# Designing an antibody Fv against KstR2

Our target is the HTH-type transcriptional repressor KstR2, from Actinomycetes.

Target sequence: MSVVEPPPRAVAARSRLLRAAVEAFATKGFDATTTRDIATGAQMSPAAVYVHFRSKEEVLYELSDAGHRSFLTLIDDADDSAKPPAARLRAVIGALAAHHARDHVWSRVVNYELDSLSVEHREAIGVMRKEVARRVGTIVDAGITSGVFDVDDPQATTTLLLSMGVDVARWYRESGLMTPEQIGEFQADMAARIVGAG

Starting Fv, numbered sequentially along each chain: VH: EVQLVESGPGLVQPSQSLSITCTVSGFSLSSANVHWVRQSPGKGLEWLGVIFSGGYIDYNAAFISRLSITKDNSKSQVFFKMNSLQPNDTAVYYCDRSLSLDYSFDYWGQGTLVTVSA VL: DVLMTQSPLSLPVSLGDQASISCRSSQTLQSSGGNNYLEWYLQKPGQSPKLLIYKASNRFYGVPDRFSGSGSGTDFTLKISRVEAEDLGVYYCFQNFQDTLTFGGGTKLEIK

Modelled complex:
Amino acid sequence: MSVVEPPPRAVAARSRLLRAAVEAFATKGFDATTTRDIATGAQMSPAAVYVHFRSKEEVLYELSDAGHRSFLTLIDDADDSAKPPAARLRAVIGALAAHHARDHVWSRVVNYELDSLSVEHREAIGVMRKEVARRVGTIVDAGITSGVFDVDDPQATTTLLLSMGVDVARWYRESGLMTPEQIGEFQADMAARIVGAG
Amino acid sequence: EVQLVESGPGLVQPSQSLSITCTVSGFSLSSANVHWVRQSPGKGLEWLGVIFSGGYIDYNAAFISRLSITKDNSKSQVFFKMNSLQPNDTAVYYCDRSLSLDYSFDYWGQGTLVTVSA
Amino acid sequence: DVLMTQSPLSLPVSLGDQASISCRSSQTLQSSGGNNYLEWYLQKPGQSPKLLIYKASNRFYGVPDRFSGSGSGTDFTLKISRVEAEDLGVYYCFQNFQDTLTFGGGTKLEIK
């Protein structure tokens, strides 16, 4: 018989703390960010930060875990398995690229601070990263099987397609010329060309 | 397709408890946050609380003494319970999805009207 | 709690007019990183609210470019460059920066 613990109850402070952390990590990097930096950004004492998280590495893990779960959810939102493989690929790649633009600060931390995680946490995140790749790879494989994609190396192609979206978080600026939607549409078009469907 | 659907009692007597179930489809509760928001003619839109993907909960301070939010990931259900209802708790109650730190409610339920008898 | 004050409460317009809606917060919504965590929602008659603008000035997916948000700190504005019939409804500002998340009281955009 398992005992279900009641969920924790708190006043709305966790989102504020996570937001402050993501801004600090994105600006200064993980190593240079102190718990005091996070506390100041969240308008909390350093002691109050430790009520929520044991270390700044656990804050990074929470951000990384939630970020990767968001990638998986966005794939679910965009992928209609009843559609042709080319339409599925365009929808998924476009959605992921647009997301990396809309949430570029968070996505930058999620994708580029992996080496700052503990080995155990990096392995856990790695499982989700493999699942993201597997889901996109499934669409690529469906297109190959149905004869509409011309792809020599499905795994390498899947990696390339995902890398296009990830890099958006590095260079996207809110003051730039392209909207997140325009970036998504462009990358969807490029994905179709890469797989020989467009 | 992403959907959130609220199911509640419609009519509640004063001082009784309200229970609403939010059933989600098209996404996993283990990978998204769910918020509760209500809308009343007198007070407009009010945020009530959030249950995070990992199970942590933040409450609106004004409701924390009488509100409980829980979920069952395997049933794709979020549960809202509020005690000691009064007529001014009459509102449409929504559950809303959130995936981001930069923006909040990307999908809203249709809402369920709860009327507390005068 | 952060008080979110919208003006006007009602904004009658003719189609094709420009509309401007103000939102003021009792506390700053600007983070130390310079981001303003202010959102705008539109609730059309008989519908749930839908997200229009996040971080003060960014249009959400599918939102027409006639909508623009601006402002920082405590003062924010939503502009609609040419009002169309599908823009009618109630506009709410919302802050997701301070402890308890709060909405403005709403601004009803309606035909004269």

The structures we discuss are computer models, and every effect on binding is an estimate that no experiment has checked.

## 1. VH Asp58Val and VH Arg97Leu

We begin with VH Asp58Val and VH Arg97Leu together: probably a much worse binder. In the starting design, VH Asp58 in CDR-H2 rests against the target's Ala12, and VH Arg97 in CDR-H3 forms a salt bridge with the target's Asp77. With both charges replaced by hydrocarbon, the model cannot place the antibody reliably. Leucine cannot make that salt bridge, but either swap could be responsible. We keep the starting design.

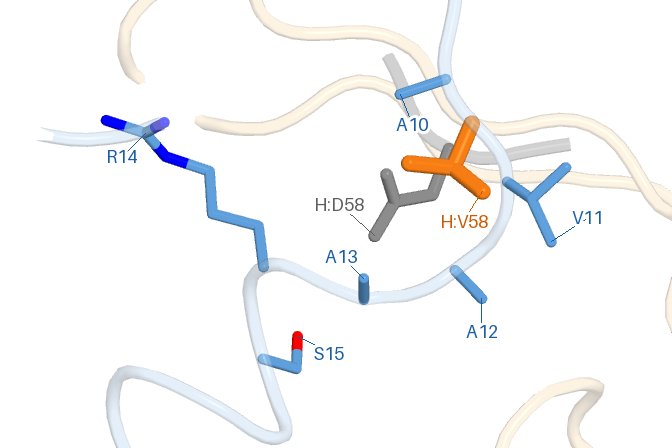
VH Asp58Val laid onto the earlier pose near target Ala12 and Arg14, with the old side chain gray, the new one orange and the target's residues blue. Only one of the repeated predictions is pictured each time, with dashes for its possible hydrogen bonds; the text goes by what most predictions agree on, which may be fewer bonds.

## 2. VH Leu101Val and VH Tyr107Phe

Here we model VH Leu101Val with VH Tyr107Phe, both in CDR-H3, and the pair appears to impair binding severely. VH Leu101 lies against the target's Leu18 and Trp106 and makes a backbone hydrogen bond to its Arg19. Valine, a carbon shorter, keeps only Trp106, and VL Gly33 loses its hydrogen bond to target Glu23. VH position 107 makes no lasting contact with either ring, so lost reach at 101 is the likelier explanation. Neither swap stays.

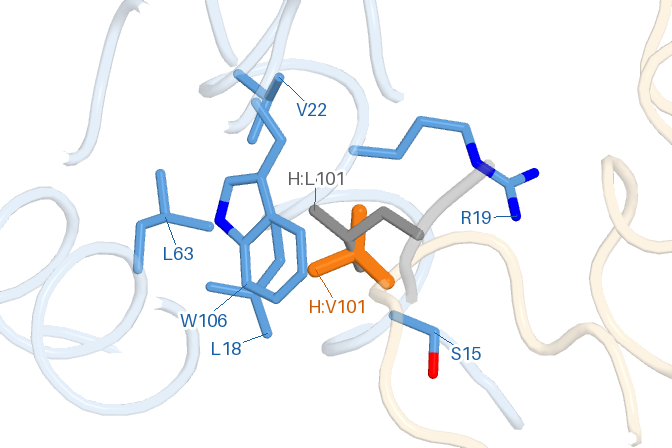
VH Leu101Val among target Leu18, Arg19 and Trp106.

## 3. VL Tyr54Pro

Were the binder to take on VL Tyr54Pro, the predicted result would be a loss of binding. This framework tyrosine lies against the target's Arg102, and an aromatic face suits arginine well. Proline gives up that contact and may also strain the backbone. VL Lys55 picks up a salt bridge to target Asp103, evidently too little to compensate, while VL Gly33 again lets go of target Glu23. The tyrosine remains.

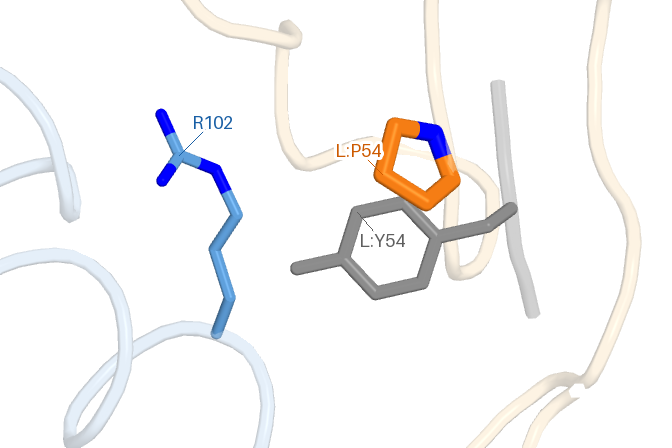
VL Tyr54Pro beside target Arg102.

## 4. VH Asp58Asn

The VH Asp58Asn variant is predicted to lose strength against the best design so far. Asparagine has nearly the shape of aspartate, without the charge. Its contact moves from target Ala12 to Val11, and VL Asp99 now touches Ala12 instead. That small rearrangement hardly explains the loss, though the negative charge may suit this arginine-rich stretch of the target. We keep the aspartate.

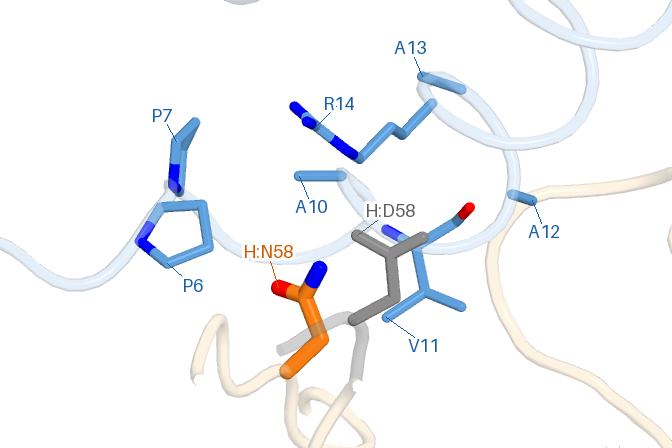
VH Asp58Asn near target Val11, Ala12 and Arg14.

## 5. VH Gly54Arg and VH Leu99Ile

Next come VH Gly54Arg and VH Leu99Ile: probably a better binder. VH Gly54, in CDR-H2, has no side chain and no steady contact. Arginine reaches a target helix and forms salt bridges with its Glu62 and Asp65. In CDR-H3, VH Ile99 does what leucine did, covering target Thr73 and Leu74 and making a backbone hydrogen bond to Ser70. The new charge pairing is the plausible source of the gain, although neither swap is tried alone. We carry both forward.

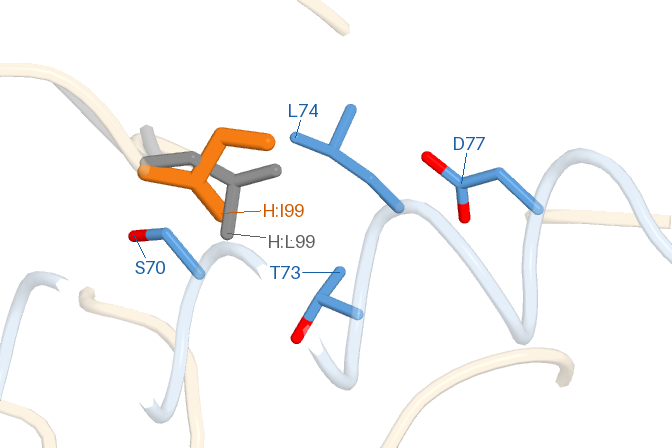
VH Leu99Ile alongside target Ser70, Thr73 and Leu74.

## 6. VH Tyr59Phe and VH Arg97Asn

This candidate combines VH Tyr59Phe with VH Arg97Asn, and it appears to weaken binding greatly. VH Tyr59, in CDR-H2, lies against target Arg9 and shares a main-chain hydrogen bond with Ala10. Phenylalanine could in principle preserve both, whereas a short, neutral asparagine cannot replace the salt bridge from VH Arg97 to target Asp77. No dependable pose emerges, so our suspicion of position 97 remains an inference. Both swaps are dropped.

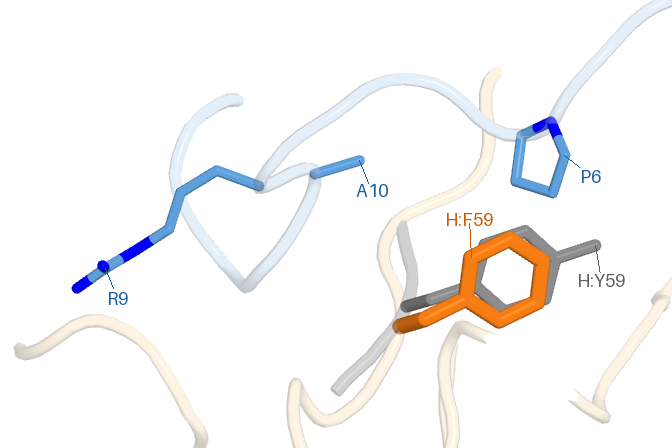
VH Tyr59Phe near target Pro6, Arg9 and Ala10.

## 7. VH Phe52Leu and VL Asn58Lys

If the binder takes on VH Phe52Leu and VL Asn58Lys, we expect binding to improve. In CDR-L2, VL Asn58 merely touches Glu174 on a target loop, while the longer, positive lysine makes a salt bridge with it. In CDR-H2, leucine gives up the contact that VH Phe52 has with target Arg14.

The pose also shifts. VH Leu101 gains contacts with target Ser15 and Leu63, VH Trp47 and VH Asp58 leave target Ala12, and VH Arg54 comes close to the like-charged target Arg69. With so much moving, we cannot credit the salt bridge alone. This becomes the best design so far.

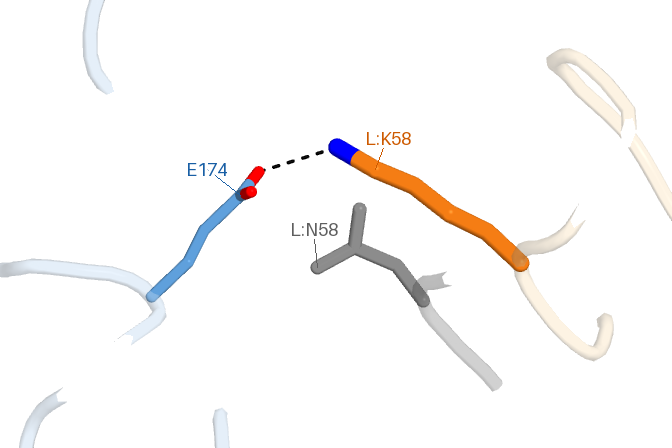
VL Asn58Lys beside target Glu174.

## 8. VH Asp102Phe

With VH Asp102Phe, the modeled interaction gains strength over the best design so far. Notice that this CDR-H3 aspartate has a salt bridge to target Arg19, which we give up. Phenylalanine instead lies against both Arg19 and Trp106 of the target, suggesting that this spot prefers a broad nonpolar ring. Removing a negative charge near target Asp103 may help too. Around it, VH Leu101 moves its backbone hydrogen bond from target Ser15 to Arg19, and VH Leu52 meets target Arg14. We keep the swap.

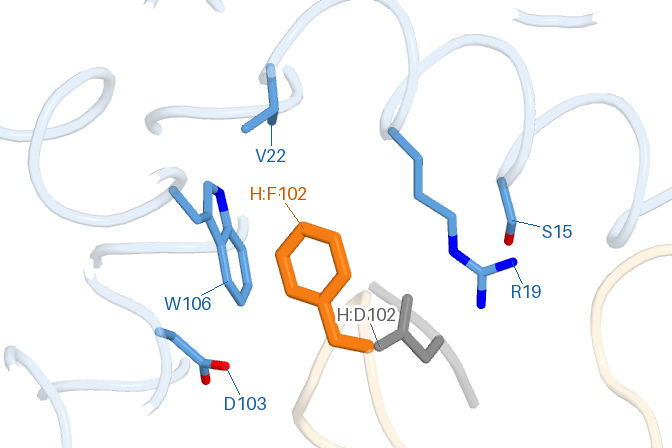
VH Asp102Phe among target Arg19, Asp103 and Trp106.

## 9. VH Ser53Gly and VH Phe102His

Now take VH Ser53Gly with VH Phe102His: probably a far weaker binder. The smaller, more polar histidine still touches target Arg19 and adds a hydrogen bond to Asp103, but it loses Trp106. The neighboring VH Leu101 also stops resting on Arg19. VH position 53, in CDR-H2, only grazes target Arg69 before and after. This fits a preference for nonpolar packing at 102, though glycine could also loosen its own loop. Neither swap is kept.

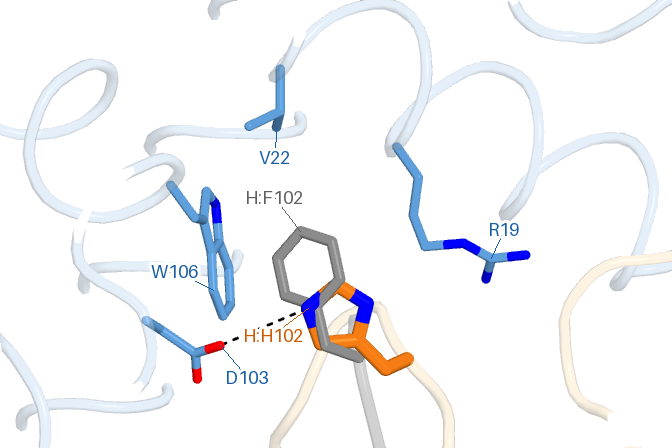
VH Phe102His among target Arg19, Asp103 and Trp106.

## 10. VH Gly26Glu and VH Arg97Pro

What we model here is VH Gly26Glu plus VH Arg97Pro, which appears to cost a great deal of binding. VH Gly26, in CDR-H1, skims the target's Asp76 and Asp77, and glutamate brings a negative charge toward that acidic patch while only brushing Asp76. Proline at VH 97 removes the salt bridge to Asp77. VH Tyr107 gains a hydrogen bond to that aspartate, but VH Ser31 loses its own to target Thr73. Both swaps plausibly worsen the charge match, and we discard them.

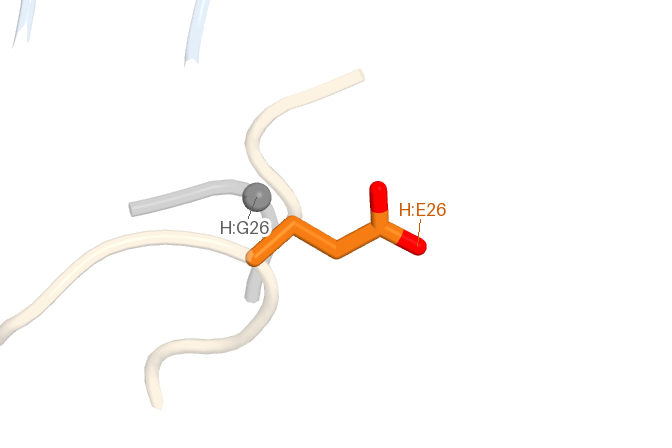
VH Gly26Glu, with no target residue near enough to be drawn.

## 11. VH Tyr56Trp and VH Ile99Val

Were we to adopt VH Tyr56Trp and VH Ile99Val, predicted binding would stay about the same. VH Tyr56, in CDR-H2, rests on target Pro6 and hydrogen-bonds to the backbone of Arg9. The larger tryptophan trades these for packing against target Val11, Arg14 and His52. Valine at VH 99 keeps target Thr73 but loses Leu74. Both swaps may be harmless, or a gain may cancel a loss. The best design so far is unchanged.

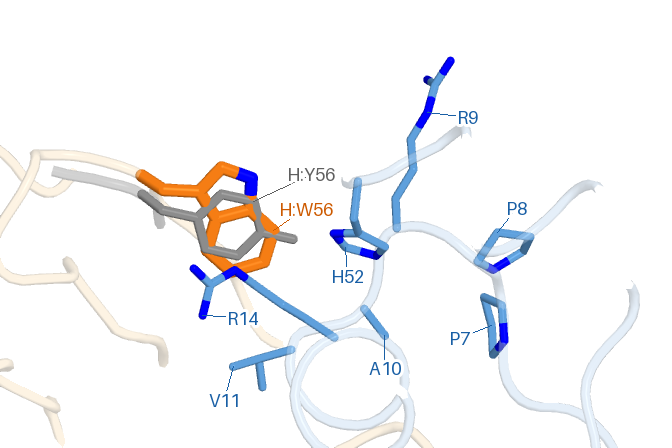
VH Tyr56Trp near target Arg9, Val11, Arg14 and His52.

## 12. VH Ile57Tyr and VH Asp58Phe

The variant with VH Ile57Tyr and VH Asp58Phe is computed to bind far more weakly than the best design so far. By now, VH Asp58 hydrogen-bonds to the backbone of target Arg9, Ala10 and Val11, where a loop enters a helix. A carboxylate suits the exposed backbone NH groups typical of such places. Phenylalanine touches target Ala10, Val11 and Arg14 but cannot make those bonds. Next door, the swap at VH 57 moves its contact from target Glu5 to Pro6. The lost hydrogen bonds look the likelier cause, and we keep neither swap.

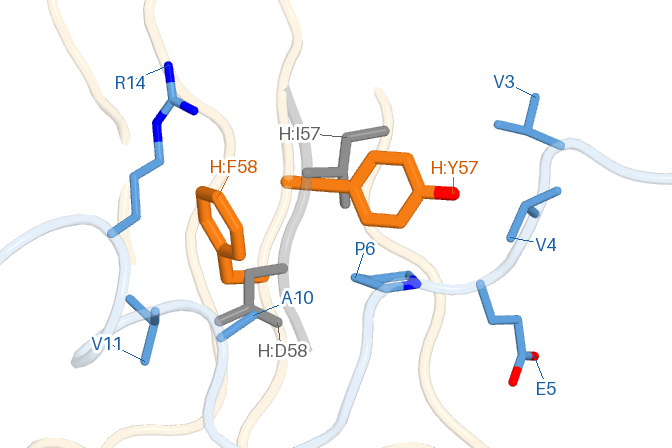
VH Asp58Phe and VH Ile57Tyr near target Glu5, Pro6, Ala10, Val11 and Arg14.

## 13. VH Arg97Ala and VH Ser100Pro

Consider VH Arg97Ala with VH Ser100Pro: probably a much poorer binder. Alanine cannot pair with target Asp77. VH Ser100 only lightly contacts target Asp103 and Trp106, but proline there could distort CDR-H3 just before VH Leu101 and Phe102. The model finds no trustworthy placement, so we cannot separate these explanations. Both swaps are set aside.

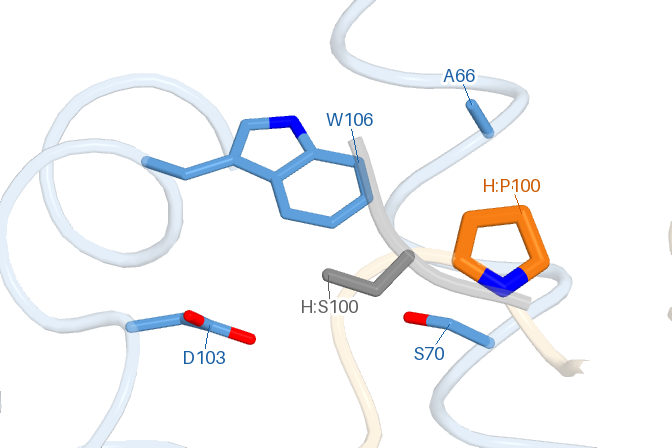
VH Ser100Pro laid onto the earlier pose, near target Ser70, Asp103 and Trp106.

## 14. VH Asp58Leu

In this case we model VH Asp58Leu alone, and it appears to impair binding sharply. Leucine touches target Pro6 and Val11 but forfeits the aspartate's hydrogen bonds to the target backbone. VH Val50 also leaves target Val11, and VH Leu52 leaves Arg14. Since even the polar asparagine fares worse in an earlier design, this position seems to need the carboxylate itself. The aspartate stays.

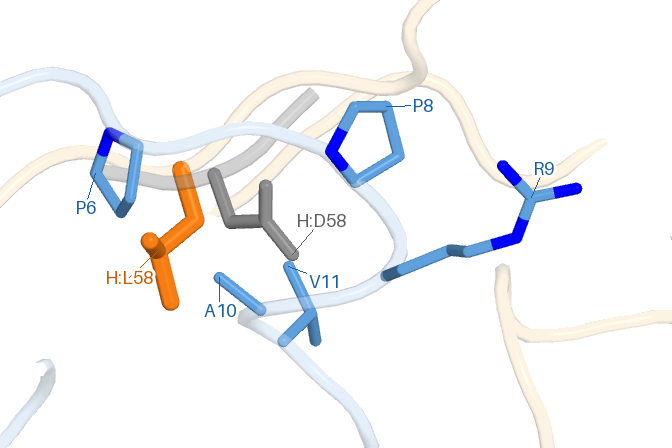
VH Asp58Leu near target Pro6, Arg9, Ala10 and Val11.

## What the predictions favor

The best design overall is candidate 8, which carries VH Phe52Leu, VH Gly54Arg, VH Leu99Ile, VH Asp102Phe and VL Asn58Lys. It is predicted to bind far better than the starting design, and its interface is modeled with confidence.

Final sequence: VH: EVQLVESGPGLVQPSQSLSITCTVSGFSLSSANVHWVRQSPGKGLEWLGVILSRGYIDYNAAFISRLSITKDNSKSQVFFKMNSLQPNDTAVYYCDRSISLFYSFDYWGQGTLVTVSA VL: DVLMTQSPLSLPVSLGDQASISCRSSQTLQSSGGNNYLEWYLQKPGQSPKLLIYKASKRFYGVPDRFSGSGSGTDFTLKISRVEAEDLGVYYCFQNFQDTLTFGGGTKLEIK

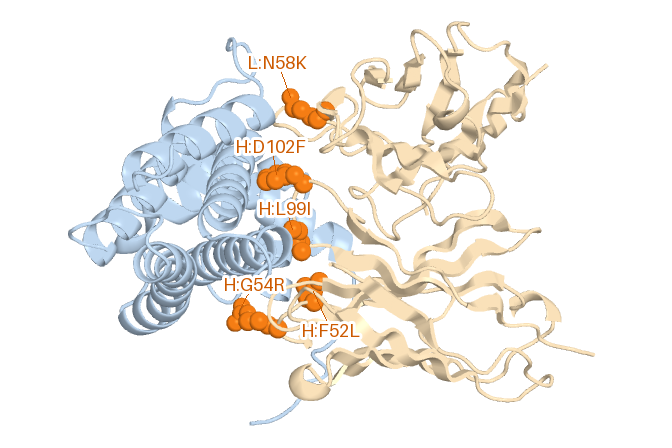
The whole final complex, with the target pale blue, the binder pale orange and the side chains that differ from the start as orange spheres.

So what does KstR2 want? The predictions favor positive side chains facing its acidic residues: VH Arg54 at Glu62 and Asp65, VH Arg97 at Asp77, and VL Lys58 at Glu174. These assignments are inferred from paired swaps, though every candidate that replaces VH Arg97 fares far worse.

They also favor nonpolar bulk around the target's Leu18, Arg19 and Trp106, supplied by VH Leu101 and VH Phe102, with a branched aliphatic residue at VH 99 over target Thr73 and Leu74. Single swaps support the phenylalanine at VH 102, the tyrosine at VL 54 against target Arg102, and the aspartate at VH 58, which bonds to the target backbone from Arg9 to Val11.

The models advise against neutralizing VH 58 or VH 97, shortening VH 101, putting a polar residue at VH 102, and introducing proline at the interface positions we tried. On this target, a new contact often fails to make up for the one it displaces.